We started from an 89-residue minibinder set against a FeS cluster biogenesis domain-containing protein from Eubacteriales.

The target was: MINVELTDDAREHIIENGAAVTIDMMELGGCGGNHREPALWTEKPSSPENYDLIDADGIQVYLFKDANVKPEGIKISLEIQRKSYKKLLVEGIVYHIPGL

The starting design was: GIRFYFDEDDQELFGENTYIDVTKEYDEDGNLVYVFTVNLDNDPDDPDMIAYFDRDGRPLKVDVAPYLSTDDFYHLLFIAKKIFDRLVQ

The two are predicted to dock like this:
């Protein structure tokens, strides 16, 4: 079972938006270096079958399938607060290309 | 395609003439891809970011200009996703 920890501010933000968070992995072009980055959405996915569902004390965490998660689990925190946007940060997923 | 202009709070940050054009493409296998072309400085031939979403709203790829900060990149991607949710769902 994957352990999921949320900081208090991240939990509050997610609850305010429907108590669900989706974690996707995307390809990043035009940057060089690492080619994949996570994306987090405060919503349920429209295609939940592509995710593993984890309950974190009443928050539904949808994690993209086949994620390489560290043994200590996943931590979700709130990194940046703008007037119109709050950025969630996820730690504990291995997505770097080894040897670069 | 459909052009979406930013709301007031986002215009305050990114500028008044910012918009996202939404078009459809099909990949080599025939899968529908929604293409969100972000323009912050009014040059439609030199977009600041291009985000590709599958039909379910999963981000497939994002081409990002080298001058965009990480915070601006994720903020713009968030705006694109909210538009996707209104347009496609």
């Amino acid at each position: 079972m994957i352990n999921v920890e949320l900081t208090d501010d991240a939990r509050e933000h997610i609850i305010e938006n429907g108590a669900a968070v989706t974690i996707d992995m995307m390809e990043l072009g035009g940057c060089g270096g690492n080619h994949r980055e996570p994306a987090l959405w405060t919503e349920k996915p429209s295609s939940p079958e592509n995710y593993d569902l984890i309950d974190a004390d009443g928050i539904q965490v949808y994690l993209f399938k086949d994620a390489n998660v560290k043994p200590e689990g996943i931590k979700i925190s709130l990194e940046i607060q703008r007037k119109s946007y709050k950025k969630l940060l996820v730690e504990g997923i291995v997505y770097h290309i080894p040897g670069l | 395609g459909i052009r979406f202009y930013f709301d007031e709070d986002d215009q305050e940050l990114f500028g008044e003439n910012t918009y996202i054009d939404v078009t459809k493409e099909y990949d080599e296998d025939g899968n529908l891809v929604y293409v969100f072309t972000v323009n912050l400085d009014n040059d439609p031939d030199d977009p600041d970011m291009i985000a590709y979403f599958d039909r379910d709203g999963r981000p497939l790829k994002v081409d990002v200009a080298p001058y965009l900060s990480t915070d601006d990149f994720y903020h713009l991607l968030f705006i694109a996703k909210k538009i996707f949710d209104r347009l496609v769902q």

Nobody measured binding here; every structure and outcome was computed.

The binder's fifth strand lay alongside a target strand, with L60, V62 and V64 making backbone hydrogen bonds to target E27 and G29. From its second helix, F73, Y74 and L77 covered a hydrophobic patch formed by target M26, L28 and W41. Salt bridges flanked that patch, binder D72 to target R82 and binder K81 to target E43. A binder loop carrying D56, R58 and P59 added further contacts, as did the first helix.

## Step 1: positions 12 and 70

Once E to N at position 12 and T to D at position 70 were introduced, the binder was predicted to be neither tighter nor weaker. Both sat at the fringe: position 12 lost a glancing contact with target K83, and position 70 still only grazed target K87. Binder R58 also lost its salt bridge to target D24, at no apparent net cost. The starting design stayed.

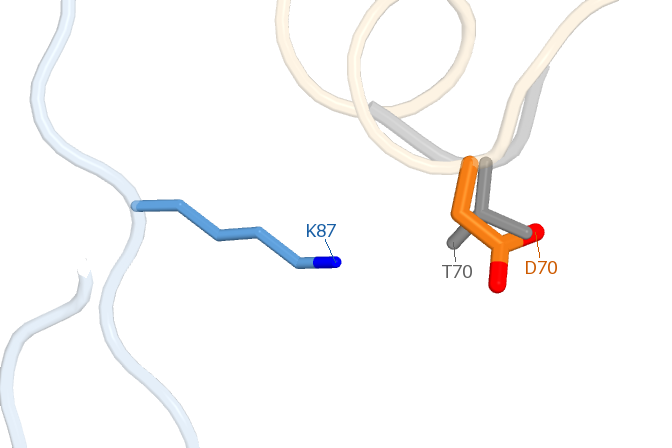
T to D at position 70 beside target K87, with the old side chain gray, the new one orange and the target blue. Dashes in these pictures mark polar contacts in a single prediction; the text counts only contacts that most of the models share.

## Step 2: positions 56, 58, 62 and 89

The prediction for D to S at position 56, R to E at 58, V to I at 62 and Q to F at 89 was a large loss. The binder could no longer be placed reliably. R58 had paired with target D24, so a glutamate there may have been repelled, though the other mutations could have contributed.

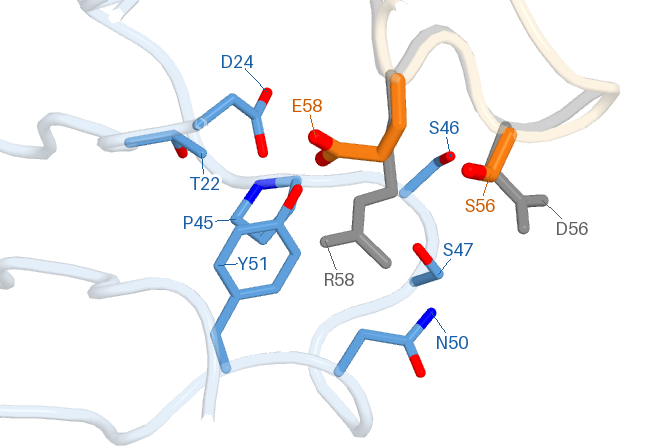
R to E at 58 and D to S at 56, laid onto the earlier pose near target D24, S46, S47 and Y51.

## Step 3: positions 60 and 85

The variant with L to P at position 60 and D to P at 85 showed a large drop in predicted affinity. P60 kept a backbone hydrogen bond to target E27, but neighbouring R58 left target Y51, and P59 left target D24. Proline restricts the backbone and lacks an amide hydrogen, so it may have strained the strand, the helix or both.

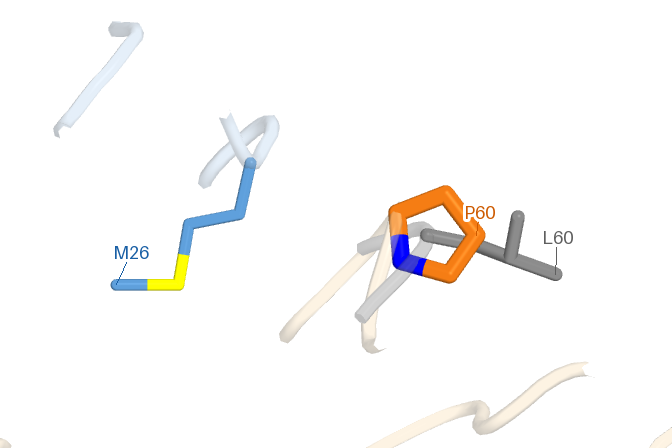
L to P at position 60, with target M26.

## Step 4: positions 13, 56, 61 and 74

Owing to L to V at position 13, D to Y at 56, K to R at 61 and Y to S at 74, the modelled complex strengthened. The first three kept their target partners: R82 for V13, S46 and S47 for Y56, and E27 for R61.

The visible change was at 74. Tyrosine had touched target M26 and hydrogen-bonded to target E37 and P38. Serine gave those up, stayed against target K87, and settled against target Y85 with a backbone hydrogen bond. Perhaps the smaller side chain let the helix sit closer, but no mutation was isolated. All four were carried forward as the best design so far.

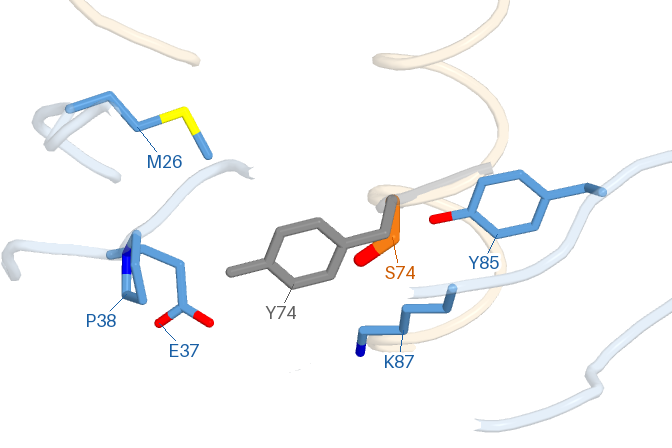
Y to S at position 74, among target M26, E37, P38, Y85 and K87.

## Step 5: positions 9, 14, 56 and 72

Once D to Y at position 9, F to I at 14, Y to W at 56 and D to G at 72 went in, the binder was predicted to be weaker than the best design so far. W56 made the same contacts as tyrosine, while positions 9 and 14 lost faint ones. G72 gave up the salt bridge to target R82, a plausible cost, especially as glycine also tends to destabilize helices.

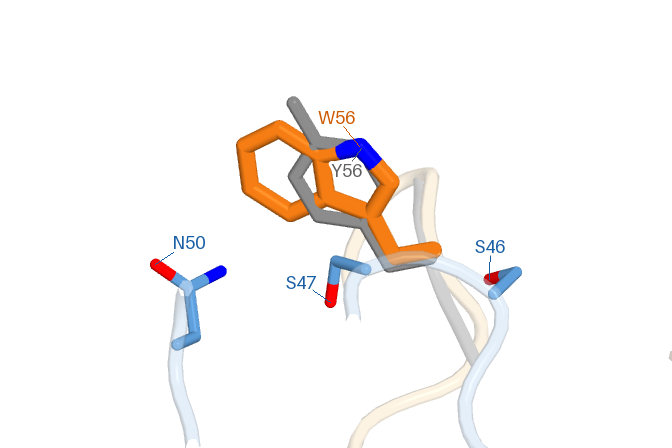
Y to W at position 56, beside target S46, S47 and N50.

## Step 6: positions 9 and 81

For D to M at position 9 and K to V at 81, the computed verdict was a large loss, with no dependable binding arrangement. D9 had only brushed target S84. K81 had done two jobs, lying against target W41 and pairing its charge with target E43. Valine is short and neutral, which made that mutation the likelier cause.

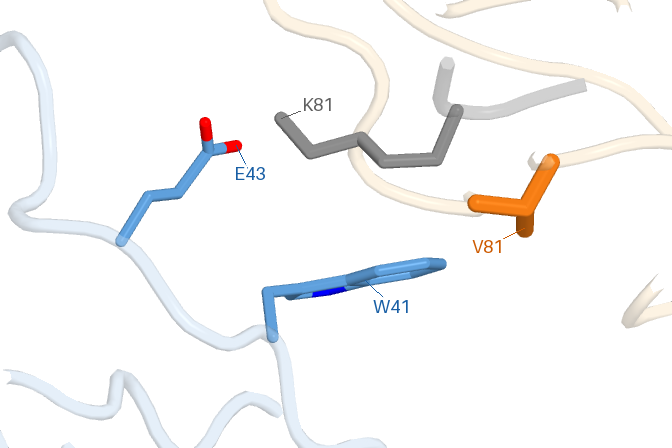
K to V at position 81, with target W41 and E43.

## Step 7: positions 61, 71, 74 and 81

With R to N at position 61, D to Q at 71, S to L at 74 and K to H at 81, predicted affinity fell sharply. The binder's placement became uncertain, leaving only the old contacts to reason from. Histidine, mostly uncharged, would be a poor substitute for lysine opposite target E43, and leucine may have crowded target Y85 and K87.

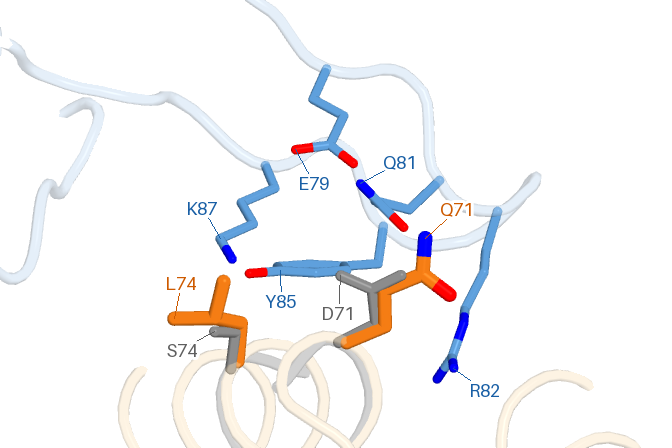
D to Q at 71 and S to L at 74, laid onto the earlier pose near target E79, Q81, Y85 and K87.

## Step 8: positions 56, 62, 72 and 81

Owing to Y to L at position 56, V to L at 62, D to Q at 72 and K to V at 81, the modelled complex weakened greatly. No trustworthy pose emerged. The charges that had paired with target R82 and E43 were both gone, which probably mattered, and leucine at 62 may also have fitted differently against target M26 and L28.

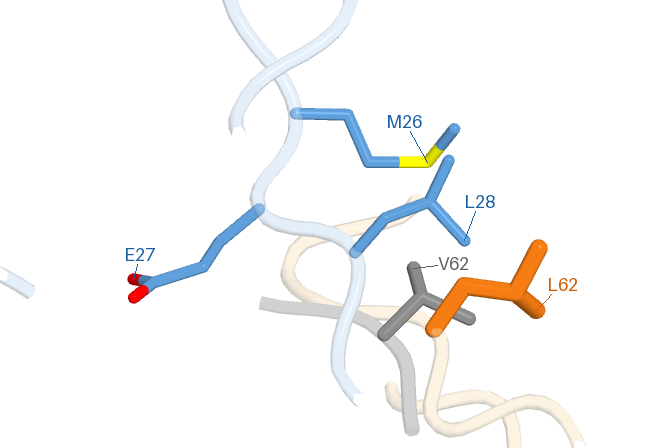
V to L at position 62, along target M26, E27 and L28.

## Step 9: positions 63, 71, 77 and 78

Once D to Q at position 63, D to E at 71, L to A at 77 and F to L at 78 were introduced, the binder became far weaker in the prediction and could not be positioned with confidence. L77 had rested on target M26 and W41, and F78 on target Y85. Shrinking both likely removed much of the helix's hydrophobic grip.

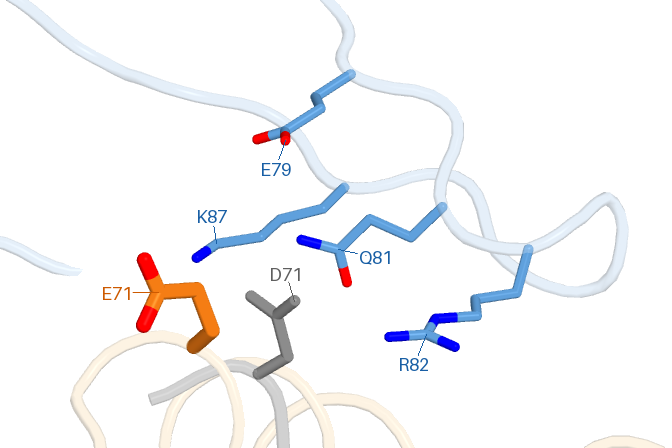
D to E at position 71, near target E79, Q81, R82 and K87.

## Step 10: positions 56 and 70

The binding prediction for Y to R at position 56 and T to V at 70 was a loss. R56 added a hydrogen bond to target S47, and V70 stayed peripheral. However, binder R58 slipped off target N50 and Y51 toward D24, and binder F73 lost target M26. The new bond apparently did not repay the lost packing.

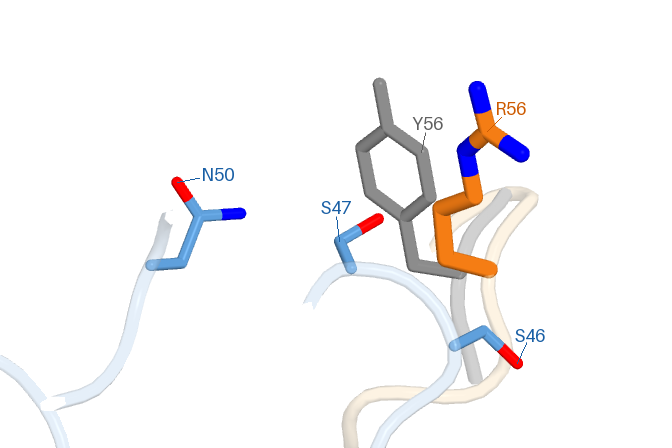
Y to R at position 56, beside target S46, S47 and N50.

## Step 11: positions 64, 77, 78 and 85

The variant carrying V to T at position 64, L to I at 77, F to W at 78 and D to E at 85 lost predicted affinity. T64 kept its backbone bond to target G29 but no longer leaned on target L28. I77 kept its partners, W78 reached target S84 as well as Y85, and E85 still faced the like charge of target E43. Threonine's polarity, or isoleucine's poorer fit to a helix, could have been responsible.

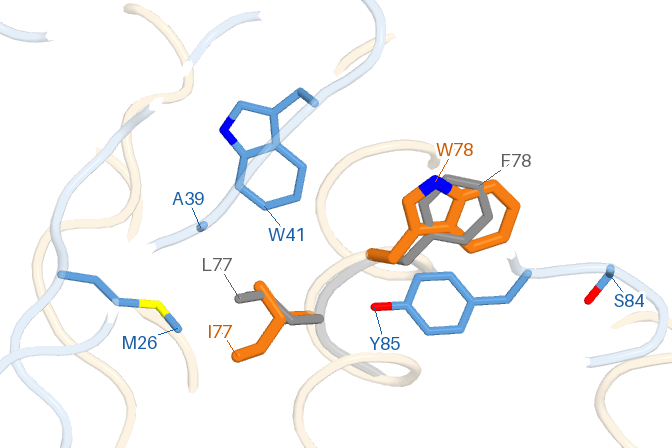
L to I at 77 and F to W at 78, with target M26, W41, S84 and Y85.

## Step 12: positions 10 and 60

Owing to D to Y at position 10 and L to K at 60, the computed complex weakened severely. Y10 lost the hydrogen bond to target S84. K60 kept its backbone bond to target E27, yet binder R58 came away from target N50 and Y51, and binder V62 from target M26. Leucine may have been supporting this stretch from within the binder.

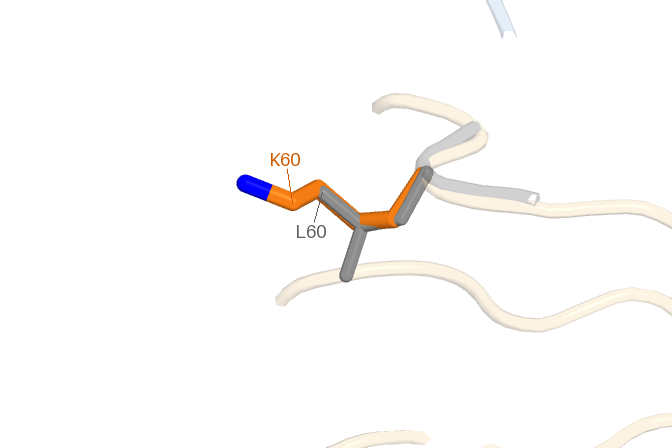
L to K at position 60, with no target residue near enough to draw.

## Step 13: positions 60, 72, 73 and 75

Once L to W at position 60, D to R at 72, F to A at 73 and H to R at 75 were in place, the binder was expected to be much weaker, and its pose was unresolved. D72 and H75 had both engaged target R82, so two arginines there probably brought repulsion. Alanine also removed the ring that had covered target M26 and L28.

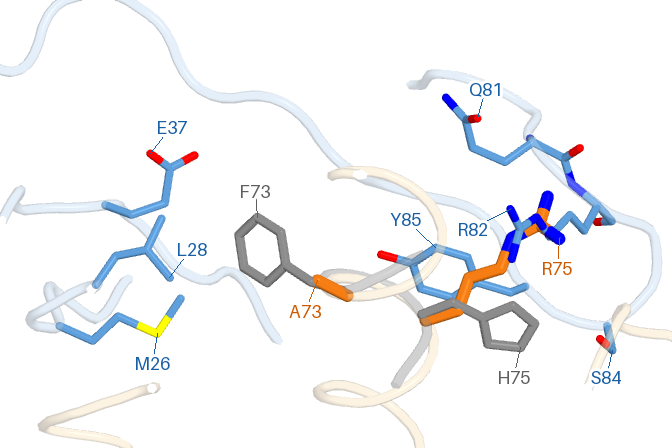
H to R at 75 and F to A at 73, laid onto the earlier pose near target M26, L28, R82 and Y85.

## Step 14: positions 60 and 61

The computed call for L to K at position 60 and R to S at 61 was a large loss. Both residues stayed in contact with target E27, so their own contacts did not explain it. But binder R58 and V62 lost the same packing as in step 12, pointing to an indirect effect of the shared lysine.

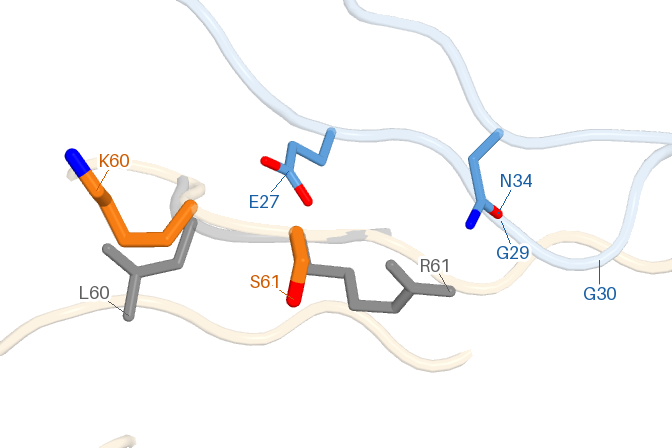
L to K at 60 and R to S at 61, with target E27, G29, G30 and N34.

## Step 15: positions 10 and 74

With D to M at position 10 and S to I at 74, predicted affinity dropped steeply, and no reliable complex formed in the calculation. Methionine could hardly replace the hydrogen bond from D10 to target S84. Isoleucine, like leucine in step 7, may have been awkward beside target Y85, though size alone seemed an incomplete answer, since tyrosine had once fitted here with different contacts.

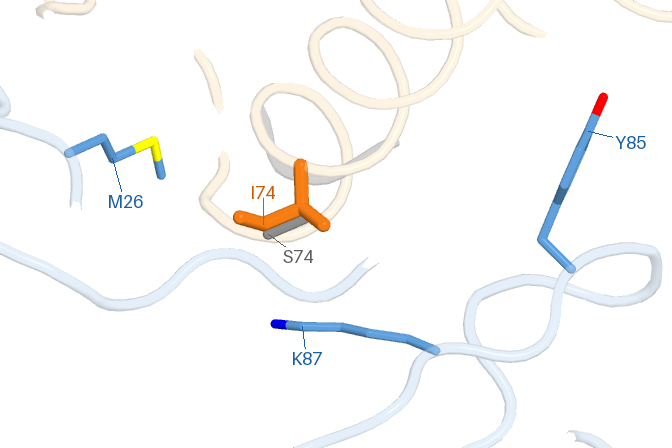
S to I at position 74, among target M26, Y85 and K87.

## Step 16: positions 63 and 75

Owing to D to I at position 63 and H to Y at 75, the modelled complex weakened. Position 63 still only skimmed target G29 and G30. Y75 lay against target R82 and Y85 but lacked histidine's hydrogen bond to R82, and binder D10 lost its bond to target S84. The larger ring may have unsettled this polar corner.

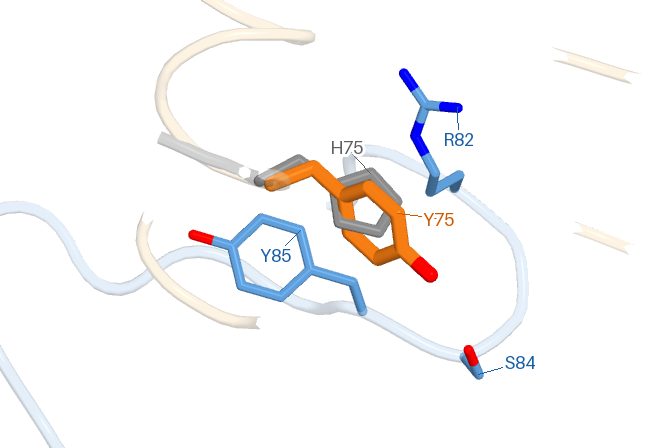
H to Y at position 75, with target R82, S84 and Y85.

## Step 17: positions 73 and 78

Once F to W at position 73 and F to W at 78 were introduced, the binder was predicted to be tighter. W73 kept target M26 and L28 and added E37, while W78 kept target Y85 and added S84. Binder E12 gained a salt bridge to target K83, although D10 lost its bond to target S84. The broader rings plausibly covered more surface. W78 had also appeared in the loss at step 11, and neither mutation was tested alone, so the credit went to the pair. Both were kept.

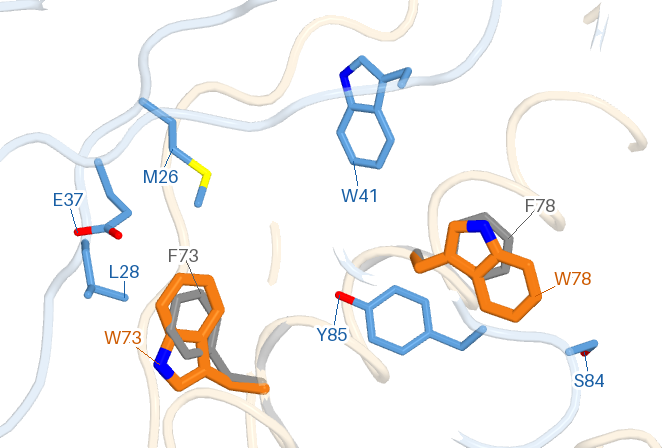
F to W at 73 and 78, with target M26, L28, E37, W41, S84 and Y85.

## What the target wanted

The best design overall came from step 17: GIRFYFDEDDQEVFGENTYIDVTKEYDEDGNLVYVFTVNLDNDPDDPDMIAYFDRYGRPLRVDVAPYLSTDDWSHLLWIAKKIFDRLVQ

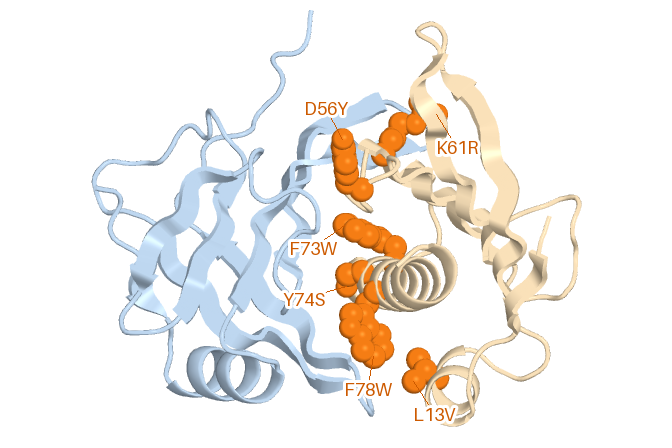
The whole final complex, with the target pale blue, the binder pale orange and side chains that differ from the start as orange spheres.

This design carried V13, Y56, R61 and S74 from step 4, plus W73 and W78. It was predicted to bind better than the start, with a confidently modelled interface. Because mutations always came in groups, the lessons for single positions remained inferences.

The predictions favored a binder strand paired with target E27 and G29, with leucine at 60 and valines at 62 and 64. They favored hydrophobic cover for target M26, L28, W41 and Y85, supplied by proline at 59, leucine at 77 and large aromatics at 73 and 78, alongside serine at 74 and histidine at 75. Around that core, they favored aspartate at 72 facing target R82 and lysine at 81 reaching target W41 and E43.

The changes to avoid were those that accompanied predicted losses: replacing L60, removing either flanking charge, shrinking the helix's hydrophobic side chains, putting leucine or isoleucine at 74, adding proline or glycine to that helix, and setting like charges against target D24 or R82.